Biochemist: The target is small ribosomal subunit protein uS15 from Trichodesmium erythraeum.

Target sequence: MALKQQRKQEIIGEYQTHETDTGSADVQVAMLTEKITKLSAHLRNNKQDYSSQRGLLKMIGKRKRLLTYIQKQNQERYKALITRLGIRG

Starting antibody Fv, numbered sequentially along each chain: VH: EVQLVQSGAEVKKPGSSVKVSCKASGGTFLYYGASWVRQAPGQGLEWMGAITQFNGYTNYAQKFQGRVTITADESTSTAYMELSSLRSEDTAVYYCARMSLLSAHLDYWGQGTLVTVSS VL: NFMLTQPHSVSESPGKTVTISCTRSSGIIDKYYLQWYQQRPGSAPTTVIYEGSKRPSGVPDRFSGSIDSSSNSASLTISGLKTEDEADYYCQSLDLSSNSLIFGGGTKLTVL

Computed backbone of the complex, before any changes:
């Protein structure tokens, strides 16, 4: 499965109505984590899909920015969260 | 509007198992946790465990470890809780609730499912 | 896991103000993970305060939440008390070491 850049921007825009809203960040981190996992699995079998590779890197960067913000607020909260999300950090 | 609808009341014998369902509508359920909380007659709220629905990761209260299994089916927006080796003290109302993955706020609750364990 | 201790019951007259406490036994109370639920008889709980002091849409502003760091406790304050406020109230938090949800024992509010 490959996410086109237009669709990725559409999805991100849908969830940015409240950039500082904890509920909005909640949805964005969870959604990005699921999509990163699925797209990574797709790319293991489709190494030549360069547009999806770009999309994956963009999603990883967005999630990293959100997670870094949470980590900076409270390291213990961050550790508990990445356990719930199944992220290694 | 988010709604969580649980399966109907059950009467069970000691030693058996019960599986309660919780179907969500009116919102995004997949990107939240599903938490299970029970309440024995005249008693307080007792957390049993939760699932992170999009990846299936579960966390159970120590008291229920080994007896409880929480699952989710994302295609039907339904979470399940199964409690085995039932005893009379498991007689309670069982609630599902949608759980924020960031704050652990239980923002929407199902109507509750009464499970009565008697011989 | 830590414990959250609430008074078993509180009572007050209509129109007055009541405060329900929730004290954390170990570690520092964290406003971000502090919720209050109202439960009327025969009904599922509903949120009156989340993240220590925020009200969901539809909850009147006479419900307020606060944190007292010196006593390691949270408080739910209900002003202008109405007979419909008679219910059980539970605080809830998250133990970050175990990712477990912790509920207080609950407080029965009687409106005399």
């Amino acid at each position: 499965m490959a996410l086109k850049q237009q669709r990725k921007q559409e999805i991100i825009g849908e969830y940015q109505t409240h950039e500082t809203d904890t509920g909005s960040a909640d949805v964005q981190v969870a959604m990005l984590t699921e999509k990163i996992t699925k797209l990574s699995a797709h790319l293991r079998n489709n190494k030549q899909d360069y547009s999806s590779q770009r999309g994956l890197l963009k999603m990883i960067g967005k999630r990293k920015r959100l997670l870094t913000y949470i980590q900076k607020q409270n390291q213990e909260r961050y550790k508990a969260l990445i356990t719930r999300l199944g992220i290694r950090g | 509007e988010v709604q969580l609808v649980q399966s109907g009341a059950e009467v069970k014998k000691p030693g058996s198992s019960v599986k309660v369902s919780c179907k969500a509508s009116g919102g995004t359920f997949l990107y939240y946790g599903a938490s299970w909380v029970r309440q024995a007659p005249g008693q307080g709220l007792e957390w049993m465990g939760a699932i992170t629905q999009f990846n299936g990761y579960t966390n159970y209260a120590q008291k229920f470890q080994g007896r409880v299994t929480i699952t989710a089916d994302e295609s039907t927006s339904t979470a399940y809780m199964e409690l085995s080796s039932l005893r009379s003290e498991d007689t309670a109302v069982y609630y599902c609730a949608r759980m924020s993955l960031l704050s652990a706020h239980l923002d929407y609750w199902g109507q509750g499912t009464l499970v009565t364990v008697s011989s | 896991n830590f414990m959250l201790t609430q008074p078993h019951s509180v009572s007050e007259s209509p129109g007055k103000t009541v405060t329900i406490s929730c004290t954390r036994s170990s570690g520092i109370i964290d406003k971000y993970y502090l919720q209050w639920y109202q439960q009327r008889p025969g009904s599922a709980p509903t949120t009156v305060i989340y993240e220590g002091s925020k009200r969901p849409s539809g909850v009147p502003d006479r419900f307020s939440g606060s944190i007292d760091s010196s006593s390691n406790s949270a408080s739910l304050t209900i002003s202008g008390l109405k007979t419909e406020d008679e219910a059980d109230y539970y605080c809830q938090s998250l133990d970050l070491s175990s990712n477990s949800l912790i509920f207080g024992g609950g407080t029965k509010l009687t409106v005399l």

Structural biologist: Every structure here, like every gain, loss or tie, is a computed estimate rather than a measurement.

Biochemist: What does light-chain D30N do?

Structural biologist: D30, in CDR-L1, forms a salt bridge with target R77. The variant comes out behind in the prediction, so the starting design remains the baseline. No reliable pose emerges, but the charge pair may matter in this setting.

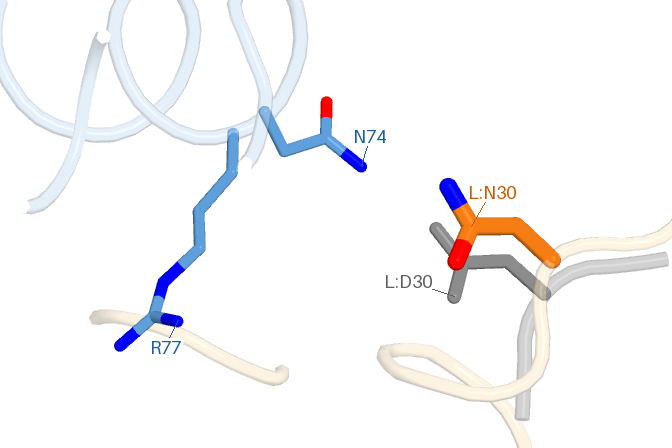
Light-chain D30N with target N74 and R77, showing the old side chain in gray, the new in orange and target residues in blue. In every panel, a dashed line is a polar contact in that particular model; the text counts only contacts that most of the models share.

Biochemist: What about heavy-chain M99E with light-chain Y32G and Y33L?

Structural biologist: M99, in CDR-H3, has no consistent target contact, while both CDR-L1 tyrosines rest against target R77. This variant comes out ahead and becomes the baseline. The pose shifts, and heavy-chain E99 forms a salt bridge with target R84. Light-chain L33 keeps the contact with target R77, which G32 only grazes. The new charge pair plausibly helps, though the three mutations are not separated here.

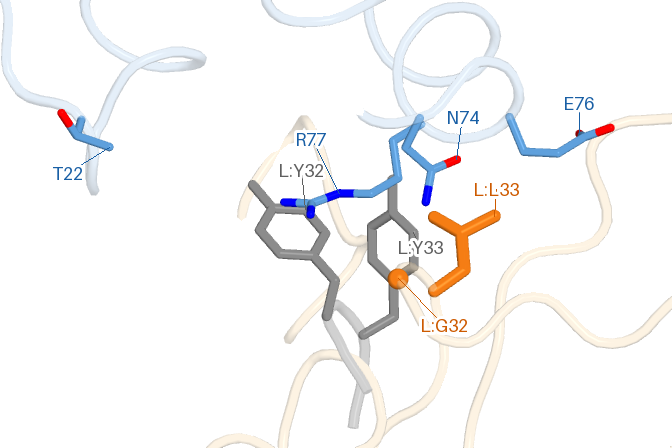
Light-chain Y32G and Y33L with target T22, N74, E76 and R77.

Biochemist: And heavy-chain F54I?

Structural biologist: F54, in CDR-H2, lies against target A30, T33, E34 and L85. The prediction puts isoleucine ahead, and it is carried forward. It keeps those contacts except E34, suggesting that a smaller, branched hydrophobic side chain suits this helical surface better than a ring.

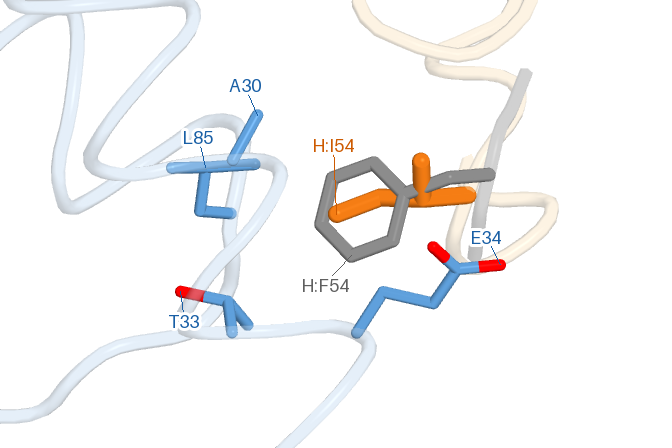
Heavy-chain F54I with target A30, T33, E34 and L85.

Biochemist: How does heavy-chain S100N fare?

Structural biologist: S100, in CDR-H3, hydrogen-bonds to target D26 and, through its backbone, to R84. Asparagine falls behind the baseline. It keeps both bonds and adds one to target E19, but heavy-chain L101 loses its backbone bond to target D26, and heavy-chain Y31 and Y32 leave target V27. The larger side chain may unsettle its surroundings.

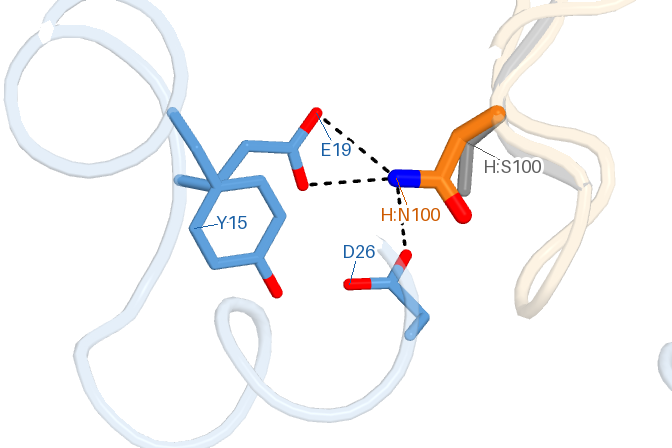
Heavy-chain S100N with target Y15, E19 and D26, the old binder overlaid on the new pose.

Biochemist: What happens with heavy-chain Y57R?

Structural biologist: Y57, in CDR-H2, touches target G86. This mutation comes out behind. Arginine hydrogen-bonds to the backbone of target T83, while heavy-chain I54 trades target A30, T33 and L85 for E34. Perhaps the new bond is a poor substitute for the ring's packing.

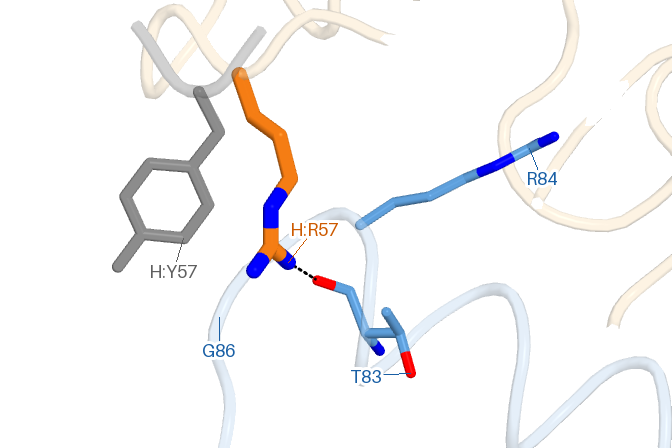
Heavy-chain Y57R with target T83, R84 and G86.

Biochemist: And heavy-chain I54V?

Structural biologist: I54 sits against target A30, T33 and L85. The two come out about level, so isoleucine stays. Valine contacts target E34 instead, which suggests that a compact branched side chain matters more than its exact partners.

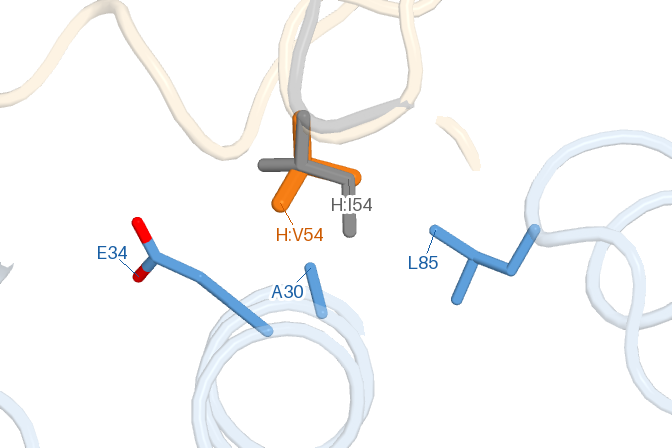
Heavy-chain I54V with target A30, E34 and L85, the old binder overlaid on the new pose.

Biochemist: What about heavy-chain T52Y and L102K with light-chain L33D?

Structural biologist: T52, in CDR-H2, just brushes target R84 and L85. L102, in CDR-H3, nestles against target D26, R77 and L81, with a backbone bond to D26, and L33 meets target E76 and R77. The variant lands far behind in the prediction. In a shifted pose, heavy-chain Y52 touches target R84, heavy-chain K102 lies against target S24 and D26, and light-chain D33 has no stable partner. Replacing two interface leucines with charges probably costs hydrophobic packing, though the tyrosine could also contribute.

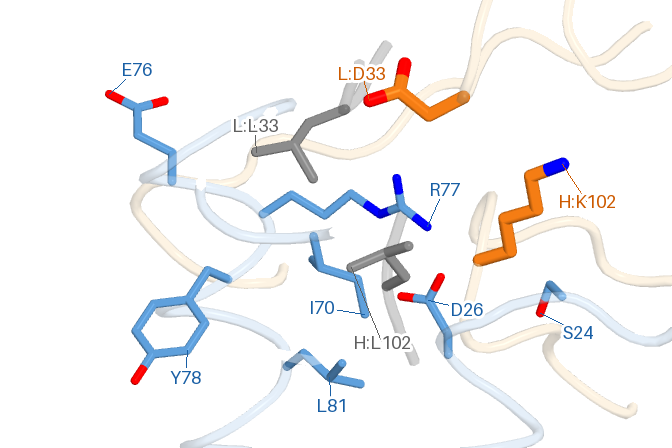
Heavy-chain L102K and light-chain L33D with target S24, D26, E76, R77 and L81.

Biochemist: How about heavy-chain E99D with light-chain L96M and N99E?

Structural biologist: Heavy-chain E99 pairs with target R84. In CDR-L3, L96 touches target E76, K79 and A80, and N99 hydrogen-bonds to target R84. The combination comes out behind. Aspartate keeps the salt bridge, methionine contacts target K79, A80 and T83, and the new glutamate rests on T83. Both light-chain position 99 and heavy-chain S100 lose their bonds to target R84, which may explain the result without singling out a mutation.

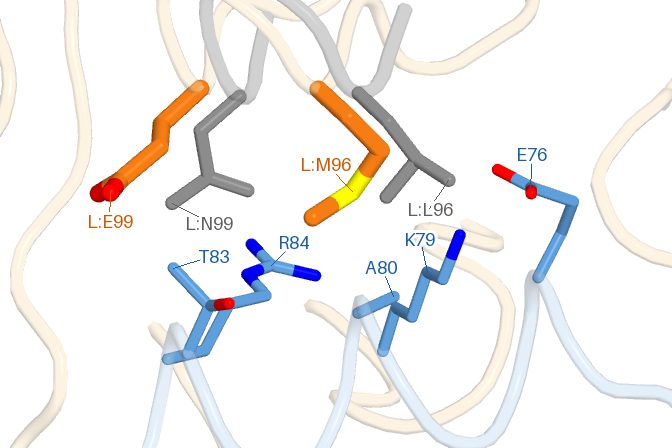
Light-chain L96M and N99E with target E76, K79, A80, T83 and R84.

Biochemist: And heavy-chain L30K with light-chain D30H and N99W?

Structural biologist: L30, in CDR-H1, hardly reaches target E34. Light-chain D30 now hydrogen-bonds to target N74 and touches E76, while light-chain N99 bonds to target R84. The prediction leaves this variant far behind. Its pose is too uncertain for contacts to explain why.

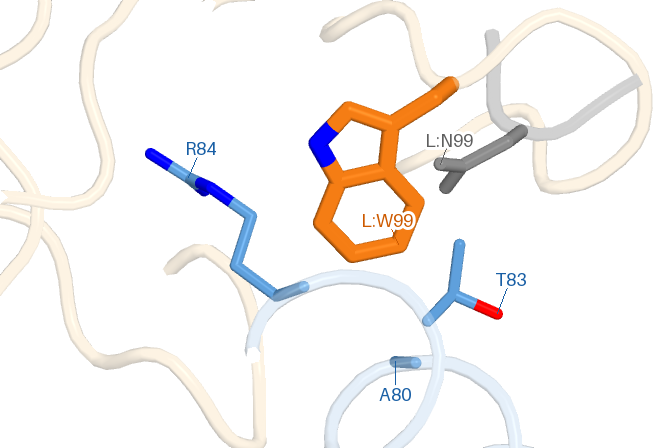
Light-chain N99W with target A80, T83 and R84.

Biochemist: What does heavy-chain S100Q do?

Structural biologist: The serine bonds to target D26 and, by its backbone, R84. Glutamine comes out behind. The pose shifts, and it instead touches target T22 and bonds to the backbone of G23, while heavy-chain L101 loses its hold on target R84. As with asparagine, the position seems to prefer something small.

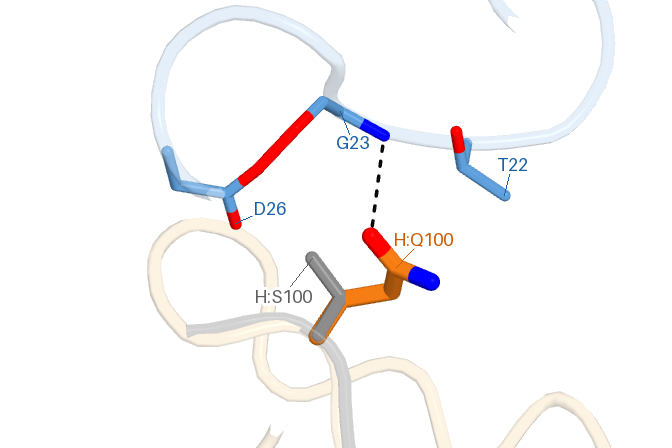
Heavy-chain S100Q with target T22, G23 and D26, the old binder overlaid on the new pose.

Biochemist: And light-chain L34F?

Structural biologist: L34, in CDR-L1, makes no lasting target contact. The result is roughly a tie, and leucine stays. Phenylalanine also sits away from the target, probably explaining the indifference despite some contact changes elsewhere.

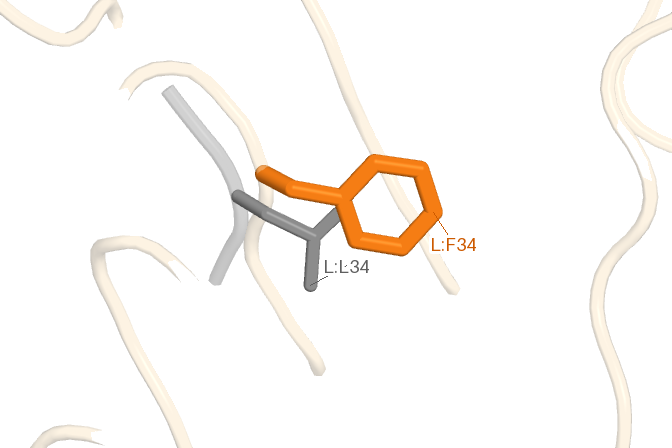
Light-chain L34F, with no target residue near enough to draw.

Biochemist: How does light-chain L96V fare?

Structural biologist: L96 lies against target E76, K79 and A80. Valine comes out ahead in the prediction and joins the baseline. It touches the same residues, so the contacts do not explain the gain.

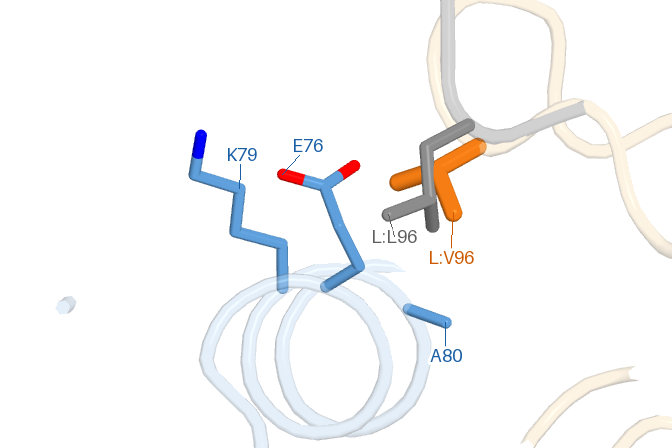
Light-chain L96V with target E76, K79 and A80.

Biochemist: What about light-chain D30N on this baseline?

Structural biologist: Here D30 hydrogen-bonds to target N74. The variant comes out about even, so aspartate is kept. Asparagine makes the same bond, though heavy-chain I54 moves onto target E34. Charge probably matters less now that light-chain D30 no longer pairs with target R77.

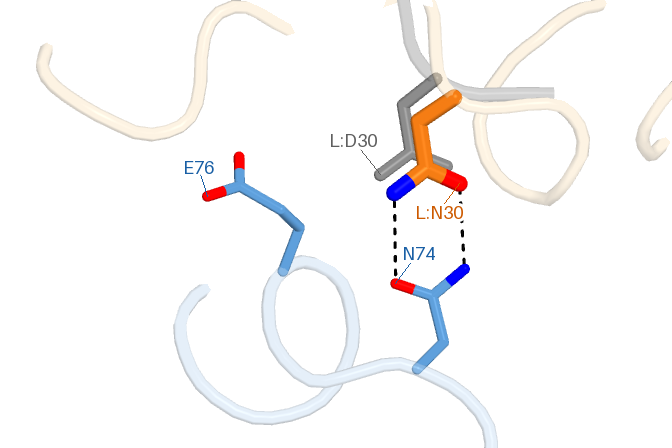
Light-chain D30N with target N74 and E76.

Biochemist: And heavy-chain E99T?

Structural biologist: E99 forms the salt bridge with target R84. Threonine falls behind in the prediction. It finds no steady partner, and heavy-chain S100 and L101 also lose contacts with target R84. The charge pair likely helps seat CDR-H3.

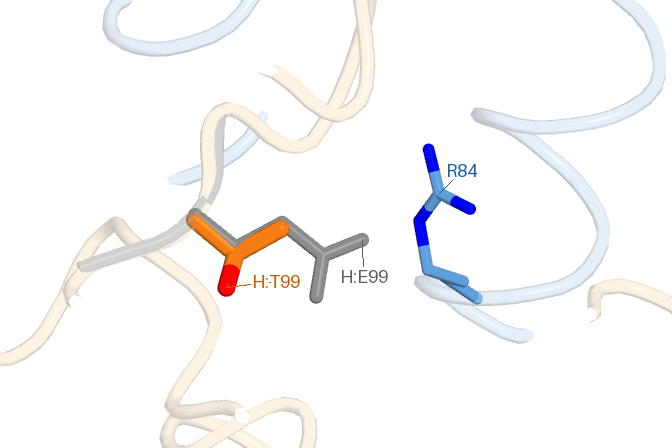
Heavy-chain E99T with target R84.

Biochemist: Which design is best overall?

Structural biologist: The one carrying heavy-chain F54I and M99E with light-chain Y32G, Y33L and L96V. It comes out far ahead of the start, with a confidently predicted interface.

Its sequence: VH: EVQLVQSGAEVKKPGSSVKVSCKASGGTFLYYGASWVRQAPGQGLEWMGAITQINGYTNYAQKFQGRVTITADESTSTAYMELSSLRSEDTAVYYCARESLLSAHLDYWGQGTLVTVSS VL: NFMLTQPHSVSESPGKTVTISCTRSSGIIDKGLLQWYQQRPGSAPTTVIYEGSKRPSGVPDRFSGSIDSSSNSASLTISGLKTEDEADYYCQSLDVSSNSLIFGGGTKLTVL

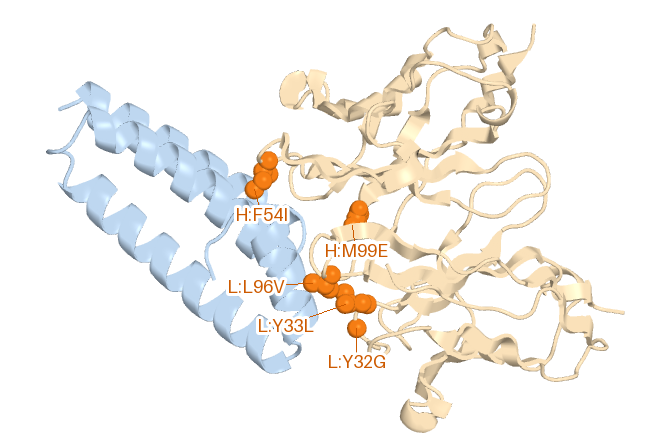
The final complex, with the target pale blue, the binder pale orange and side chains that differ from the start as orange spheres.

Biochemist: What does this target want from a binder?

Structural biologist: The predictions favor surrounding target R84 with a glutamate at heavy-chain 99 and hydrogen bonds from light-chain N99 and the CDR-H3 backbone. They favor a small serine at heavy-chain 100 for target D26, and leucines at heavy-chain 102 and light-chain 33 against target R77, which also pairs with light-chain E51.

Compact, branched hydrophobic residues do best at heavy-chain 54, near target A30, T33 and L85, and at light-chain 96, near target E76, K79 and A80. Heavy-chain Y31 and Y32 cover the helix around target V27, though neither is varied.

The predictions argue against enlarging heavy-chain S100, removing the charge at heavy-chain 99 or putting arginine at heavy-chain 57. Charging the two leucines also looks unfavorable, though that evidence comes only from a combined variant.